Mutations in a minibinder against a DUF1492 domain-containing protein

The binder covered a helical face of a DUF1492 domain-containing protein, where aromatic and aliphatic side chains lay among charged ones. All structures and binding effects described here came from computation, not measurement.

Target sequence: MELDAKEYLKQVYKIDLSIKALEMEIEELNALAEGGSINYDERVQTSGRASTESIMCMIVDNKSKLYDMLINKLRLKVEISDKIYKIADSKYSEIYQSLLFNRYILCMEWDKMAEEMGYSKRRLFELHGNALESFRKCNS

Starting binder, 89 residues: MKAEIKKYPNSIIVTVEEYEVRIDNLPPATEPSDEAILRRVDFLTDEFVFLFGLLARAPKEKLQEVIDILKEAFKKLGYELSVEIEKLN

Backbone model:
Amino acid sequence: MELDAKEYLKQVYKIDLSIKALEMEIEELNALAEGGSINYDERVQTSGRASTESIMCMIVDNKSKLYDMLINKLRLKVEISDKIYKIADSKYSEIYQSLLFNRYILCMEWDKMAEEMGYSKRRLFELHGNALESFRKCNS
Amino acid sequence: MKAEIKKYPNSIIVTVEEYEVRIDNLPPATEPSDEAILRRVDFLTDEFVFLFGLLARAPKEKLQEVIDILKEAFKKLGYELSVEIEKLN
């Protein structure tokens, strides 16, 4: 049961935030590896070169995680879009599908959606509320 | 990076740096059943091309996961895609 259709629909946006955070982490690790920060335990077999190898392993691991997040984003887009296209309960169903797809799959901003769909922002927000209600009913 | 796309009546060939992917058994663009199904086919095709380009340098196993997801999604629409991936030299 979807208790909050809006929170369910936001999953693509949420994983996008995680993807961006991971991309930044990888970028920081790359910079660290190039900056050559040296561990003062060089006389131990875990010297600066071992520290560099550890950073490179973290980069490889994080890139693998990034690929997994991109694939999970695809899964979410497919799953959520399937549910959006179950909206079929009124003559506005195509408008509701397009609106929710633009907002939650394409992650478009409200101003751009108003322009491209040809609605005032007031009308767009009204349609959005009706689209969420239709989404909930058709996916219950 | 951009994927090169070649479209045929029932297939699409996507070429990226290291891979060529052939999708067969697509419904023809001019033989639509339901308009909603056609839009979903277009969406899935666009997502495949886009994501495959982003993962062009990923291990083949990750590319196969994408293929599996899309084959299952098309199967839900009533289409049994044949998808082949070939690493280019």

Two binder helices met this face, which ran from target Tyr67 through Ile71, Leu74 and Val78 to Tyr85, and took in Phe101 and Ile105. Each variant was made from the baseline, the best binder up to that point, and compared with it. Its mutations were carried forward only if predicted binding improved.

1. In silico, Glu47Ile/Ala58Tyr sharply lowered affinity for the target. In the binder's first helix, Glu47 had formed a salt bridge with target Lys77, and Ala58 had rested against target Tyr67. The variant could not be placed reliably on the target. Loss of the charge pair or crowding by the new ring may have been responsible.

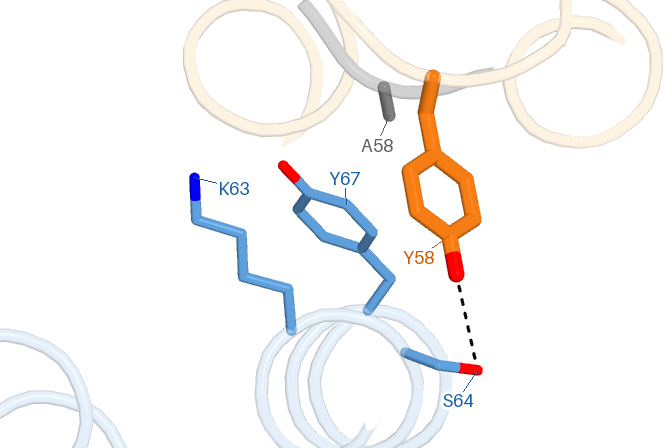
Ala58Tyr, with the old side chain in gray, the new one in orange, and target Lys63, Ser64 and Tyr67 in blue. Dashes in these pictures mark polar contacts in a single prediction; the discussion ignores those that don't recur across predictions.

2. Predicted affinity following Leu44Ser/Leu55Ser turned out far lower. Binder Leu55 had lain against target Tyr67, while Leu44 had only grazed target Val78. Neither serine held a contact, although binder Phe43 gained one with target Leu74. The small polar side chains probably gave up hydrophobic burial, at the interface or within the binder.

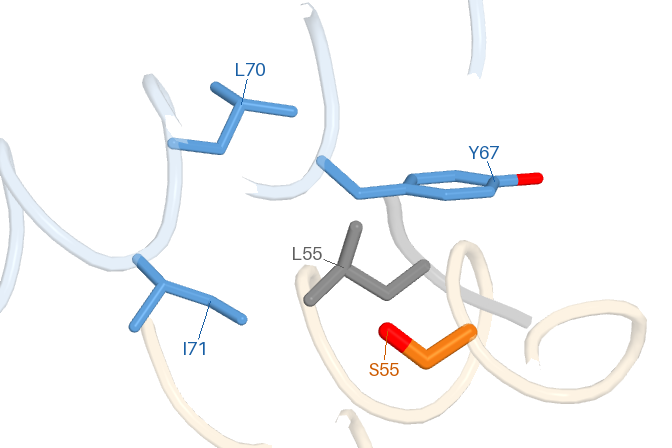
Leu55Ser beside target Tyr67, Leu70 and Ile71.

3. Following Val66Lys/Lys76Asp, the modelled complex was about equally stable. In the second helix, binder position 66 exchanged target Ile71 for contact with Tyr67 and a salt bridge to Asp68, while position 76 lost a marginal contact with target Asp82. The binder shifted, and among other changes its Lys62 lost the bridge to target Asp68. Gains and losses appeared to cancel.

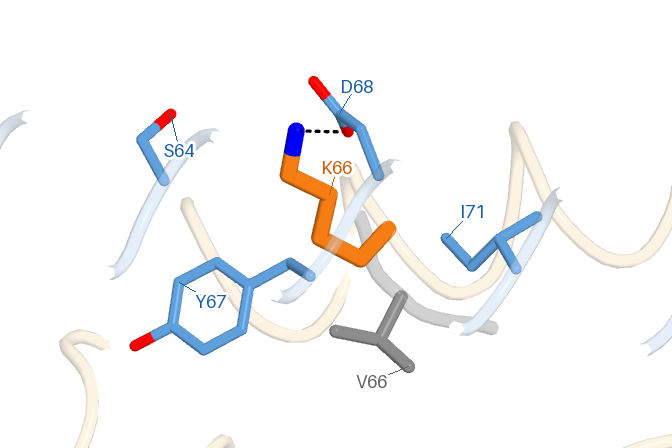
Val66Lys near target Tyr67, Asp68 and Ile71, with the old binder laid onto the new pose.

4. The binder with Glu65Val/Ala73Leu was predicted to bind far less avidly than the baseline. Binder Glu65 had touched target Ile71 and paired with Arg75, despite lying near the like-charged Asp68. Binder Ala73 had sat against target Val78. No dependable arrangement emerged, so crowding by the larger leucine was only one possible cause.

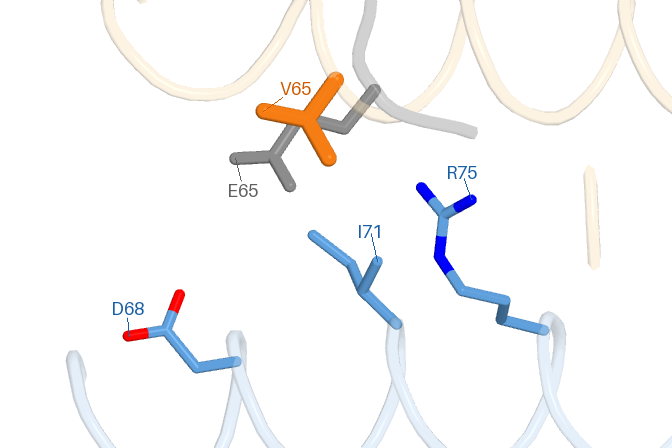
Glu65Val with target Asp68, Ile71 and Arg75.

5. All told, the Phe43Tyr/Leu51Phe variant was expected to bind much as before. Binder Tyr43 kept target Phe101 and Ile105 but lost Lys77, while binder Phe51 kept target Leu74 and added Leu70. Both positions still offered large nonpolar surfaces, which probably explained the tolerance.

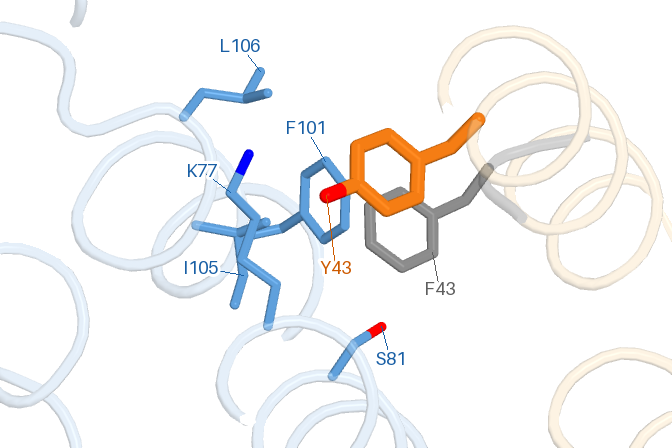
Phe43Tyr among target Lys77, Phe101 and Ile105.

6. What Ala36Ser/Glu65Lys did to predicted binding was strengthen it. Binder Ser36 met target Tyr85, where alanine had made no lasting contact. Binder Lys65 stayed against target Ile71, giving up the salt bridge to Arg75 but removing a negative charge near target Asp68. The new contact, the relief of repulsion or both could have helped. This variant became the baseline.

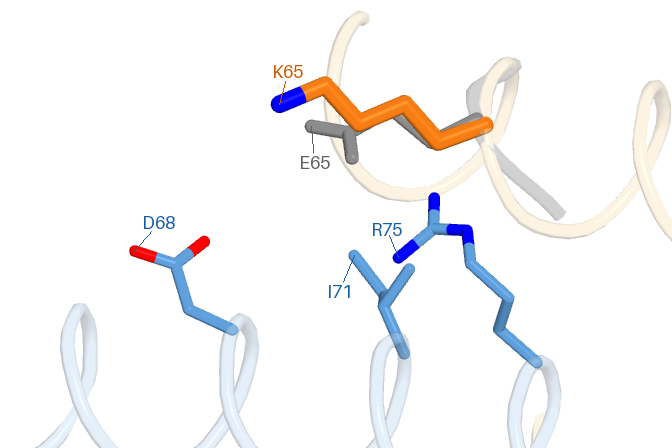
Glu65Lys beside target Asp68, Ile71 and Arg75.

7. In silico, Arg39Thr/Lys62Ser greatly reduced affinity. Binder Arg39 had leaned on target Phe101 and hydrogen-bonded to Asn102, and binder Lys62 had lain across target Tyr67 and Ile71 while pairing with Asp68. The variant's position on the target was uncertain. The short replacements presumably could not supply both nonpolar contact and a far-reaching polar tip.

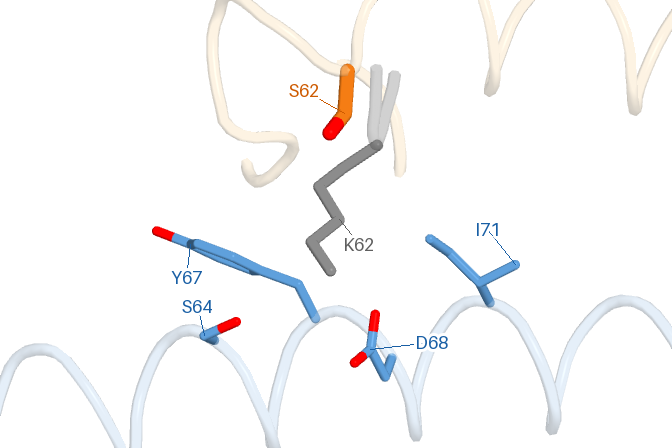
Lys62Ser near target Tyr67, Asp68 and Ile71, with the variant laid onto the earlier design's pose.

8. Computed affinity following Leu54Val/Ala58Asp turned out essentially unchanged. Binder Leu54 had only brushed target Tyr67 and Leu70, whereas valine settled against Tyr67. Binder Asp58 touched that ring as alanine had, suggesting room for a small polar side chain.

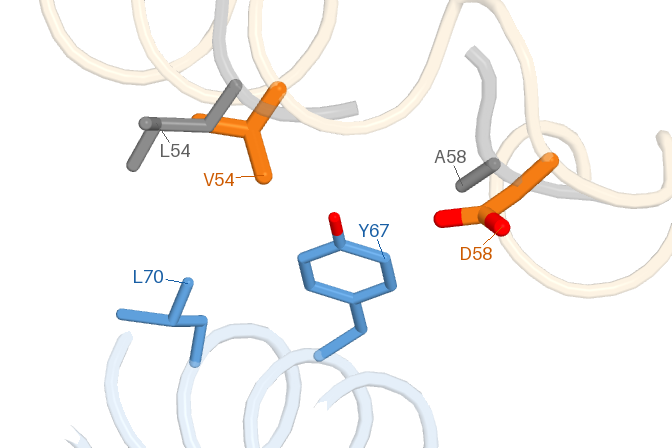
Leu54Val/Ala58Asp with target Tyr67 and Leu70.

9. Following Glu47Thr/Ile69Arg, the complex was predicted to be much less stable. Binder Glu47 had contacted target Leu74 and bridged to Lys77, and binder Ile69 had nestled against target Leu74 and Arg75. No trustworthy geometry was obtained. Threonine could not retain the salt bridge, and arginine may have been repelled by target Arg75, but the two effects were not separated.

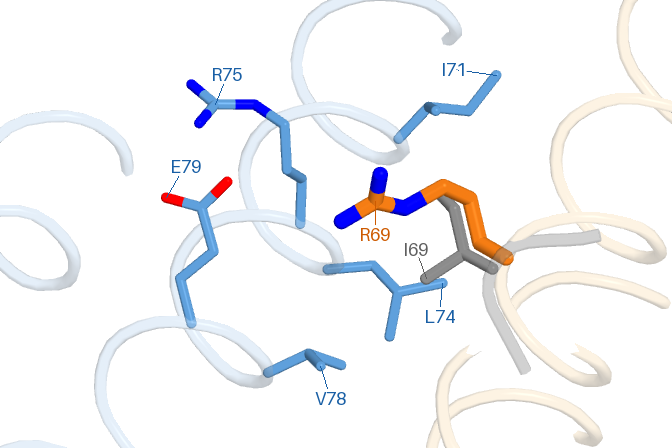
Ile69Arg among target Ile71, Leu74, Arg75 and Val78.

10. The binder with Leu55Val/Leu70Met was expected to bind about as avidly as the baseline. Binder Val55 retained target Tyr67 but lost Ile71, which binder Leu51 picked up. Binder Met70 touched target Leu74 as leucine had. Although binder Ser36 and Pro59 lost contacts, the hydrophobic replacements seemed to preserve enough of the interface.

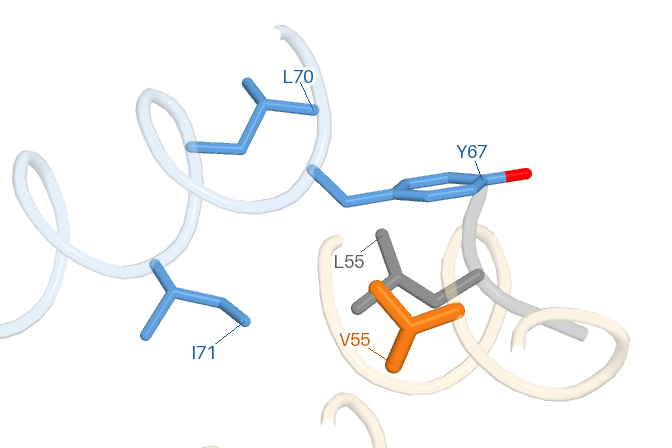
Leu55Val beside target Tyr67, Leu70 and Ile71.

11. All told, the Ser82Asn/Glu84Lys variant showed no appreciable difference in modelled binding. Both positions lay on a binder strand and made no persistent target contact before or after, which probably explained why even a charge reversal mattered little.

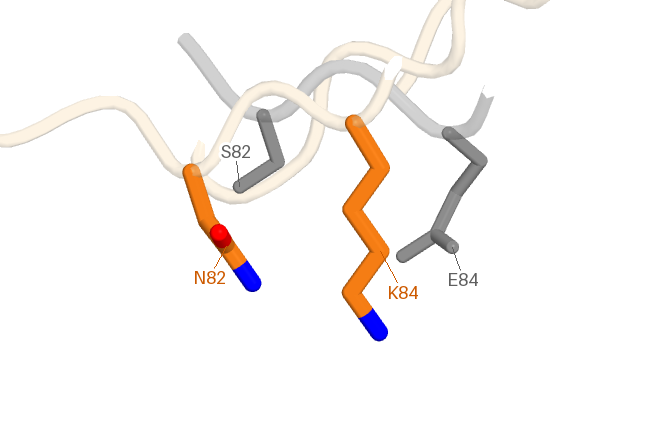
Ser82Asn/Glu84Lys, with no target residue close enough to be drawn.

12. What Lys65Ile/Ile69Asn did to predicted binding was weaken it severely. Binder Lys65 had touched target Ile71, and binder Ile69 had covered target Leu74 and Arg75. The new contacts could not be established. A polar amide seemed a poor partner for target Leu74, though the mutation at position 65 may also have contributed.

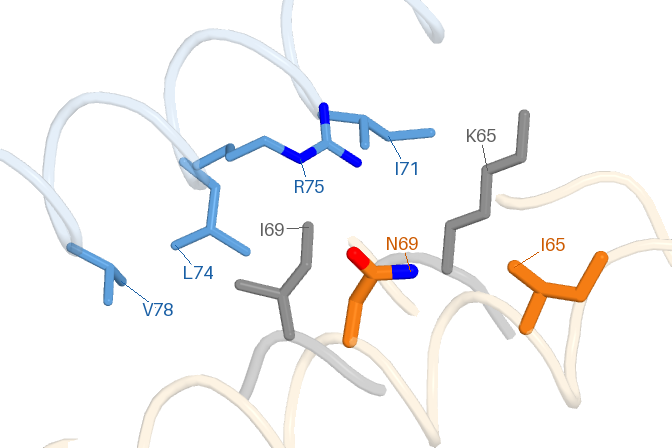
Lys65Ile/Ile69Asn near target Ile71, Leu74 and Arg75, with the variant laid onto the earlier design's pose.

13. In silico, Arg40Tyr/Ala73Leu lowered affinity by a wide margin. Binder Tyr40 kept target Tyr85 and added Ser81, but lacked arginine's salt bridge to Asp82. Binder Leu73 still met target Val78. The lost charge pair was a plausible cause, as was excess bulk at position 73, since variant 4 had also carried that leucine.

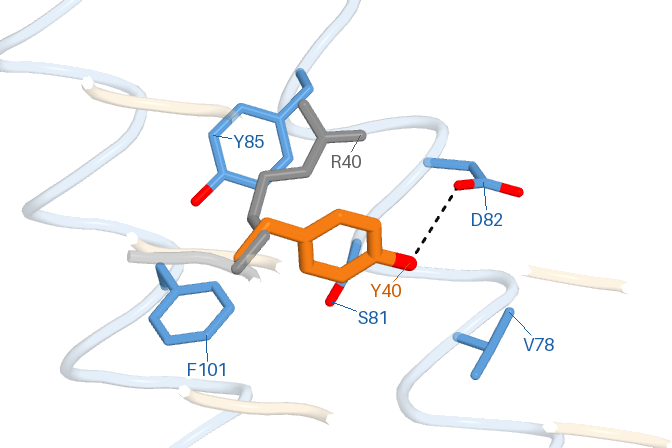
Arg40Tyr with target Ser81, Asp82 and Tyr85.

14. Predicted affinity following Ala58Asn/Pro59Asp turned out higher. Binder Asn58 remained against target Tyr67, whereas Asp59, in the adjoining loop, lost proline's contact with that ring. Binder Lys62 gained a hydrogen bond to target Ser64 and closer contact with Asp68, while binder Lys65 left target Ile71. The altered loop may have seated Lys62 better, but neither mutation was tested alone. This variant became the baseline.

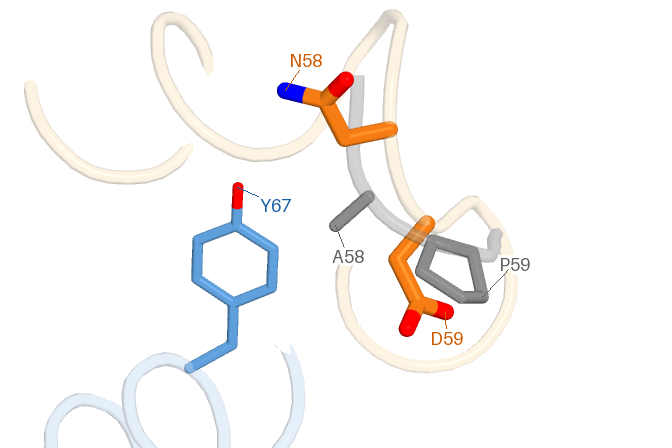
Ala58Asn/Pro59Asp beside target Tyr67.

15. Following Leu44Phe/Lys76Met, the computed complex was about as stable as before. Binder Phe44 made fuller contact with target Val78 than leucine had. Binder Met76 touched target Val78 and Asp82 but forfeited lysine's salt bridge to the latter, and binder Arg39 lost a hydrogen bond to target Ser98. Added nonpolar contact apparently offset the polar losses.

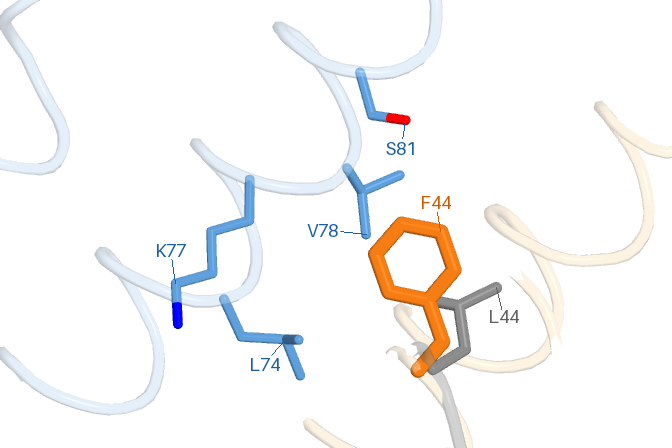
Leu44Phe among target Leu74, Lys77, Val78 and Ser81.

16. The binder with Tyr79Phe/Ile85Val was predicted to bind roughly as avidly as the baseline. Neither its loop position 79 nor its strand position 85 engaged the target consistently in either form, and such conservative mutations probably left the fold intact.

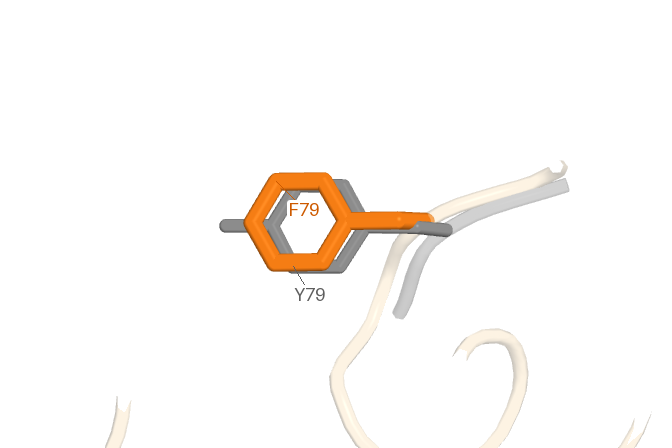
Tyr79Phe, with no target residue near enough to be shown.

17. All told, the Leu55Ile/Ile69Gly variant was expected to bind far more weakly. Binder Leu55 had contacted target Tyr67, and binder Ile69 target Leu74 and Arg75, but the variant had no well-defined placement. Because valine had been tolerated at position 55, the likelier cause was glycine, which removed a hydrophobic side chain and may have loosened the helix.

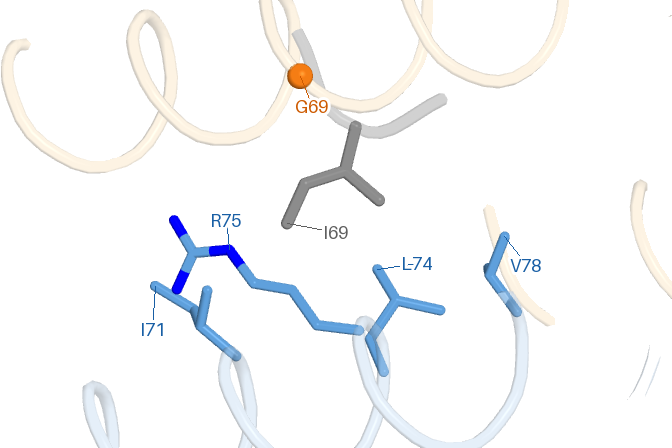
Ile69Gly near target Leu74, Arg75 and Val78, with the variant laid onto the earlier design's pose.

The best design was variant 14, carrying Ala36Ser/Ala58Asn/Pro59Asp/Glu65Lys. Its predicted binding was far better than that of the starting binder, and its interface was modelled with confidence.

Final sequence: MKAEIKKYPNSIIVTVEEYEVRIDNLPPATEPSDESILRRVDFLTDEFVFLFGLLARNDKEKLQKVIDILKEAFKKLGYELSVEIEKLN

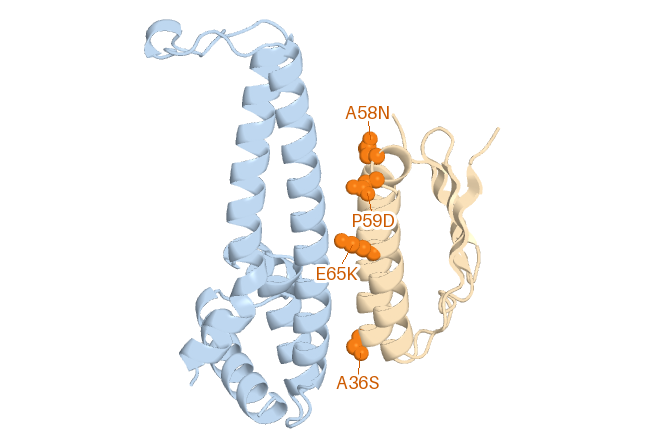
The whole final complex, with the target pale blue, the binder pale orange and the side chains that differ from the start as orange spheres.

Overall, the predictions favored a hydrophobic center on the binder: Ile69 and Leu51 against target Leu74, Val66 against target Ile71, leucine or valine at 55 against target Tyr67, a small Ala73 against target Val78, and an aromatic ring at 43 against target Phe101 and Ile105.

Around that center they favored long charged side chains. Binder Glu47 paired with target Lys77, and binder Lys62 with target Asp68. Binder Arg39 hydrogen-bonded to target Ser98 and Asn102, and binder Arg40 lay against target Tyr85. Binder Lys76 bridged to target Asp82 but appeared replaceable. The predicted gains came in pairs, from Ser36 with Lys65 and from Asn58 with Asp59.

The predictions most consistently disfavored replacing binder Ile69 with a polar residue or glycine, removing the charge at 47, and placing leucine at 73. Shortening 39 and 62, serines at 44 and 55, and tyrosine at 40 or 58 also accompanied large predicted losses. Because every variant carried two mutations, each preference at a single position remained an inference.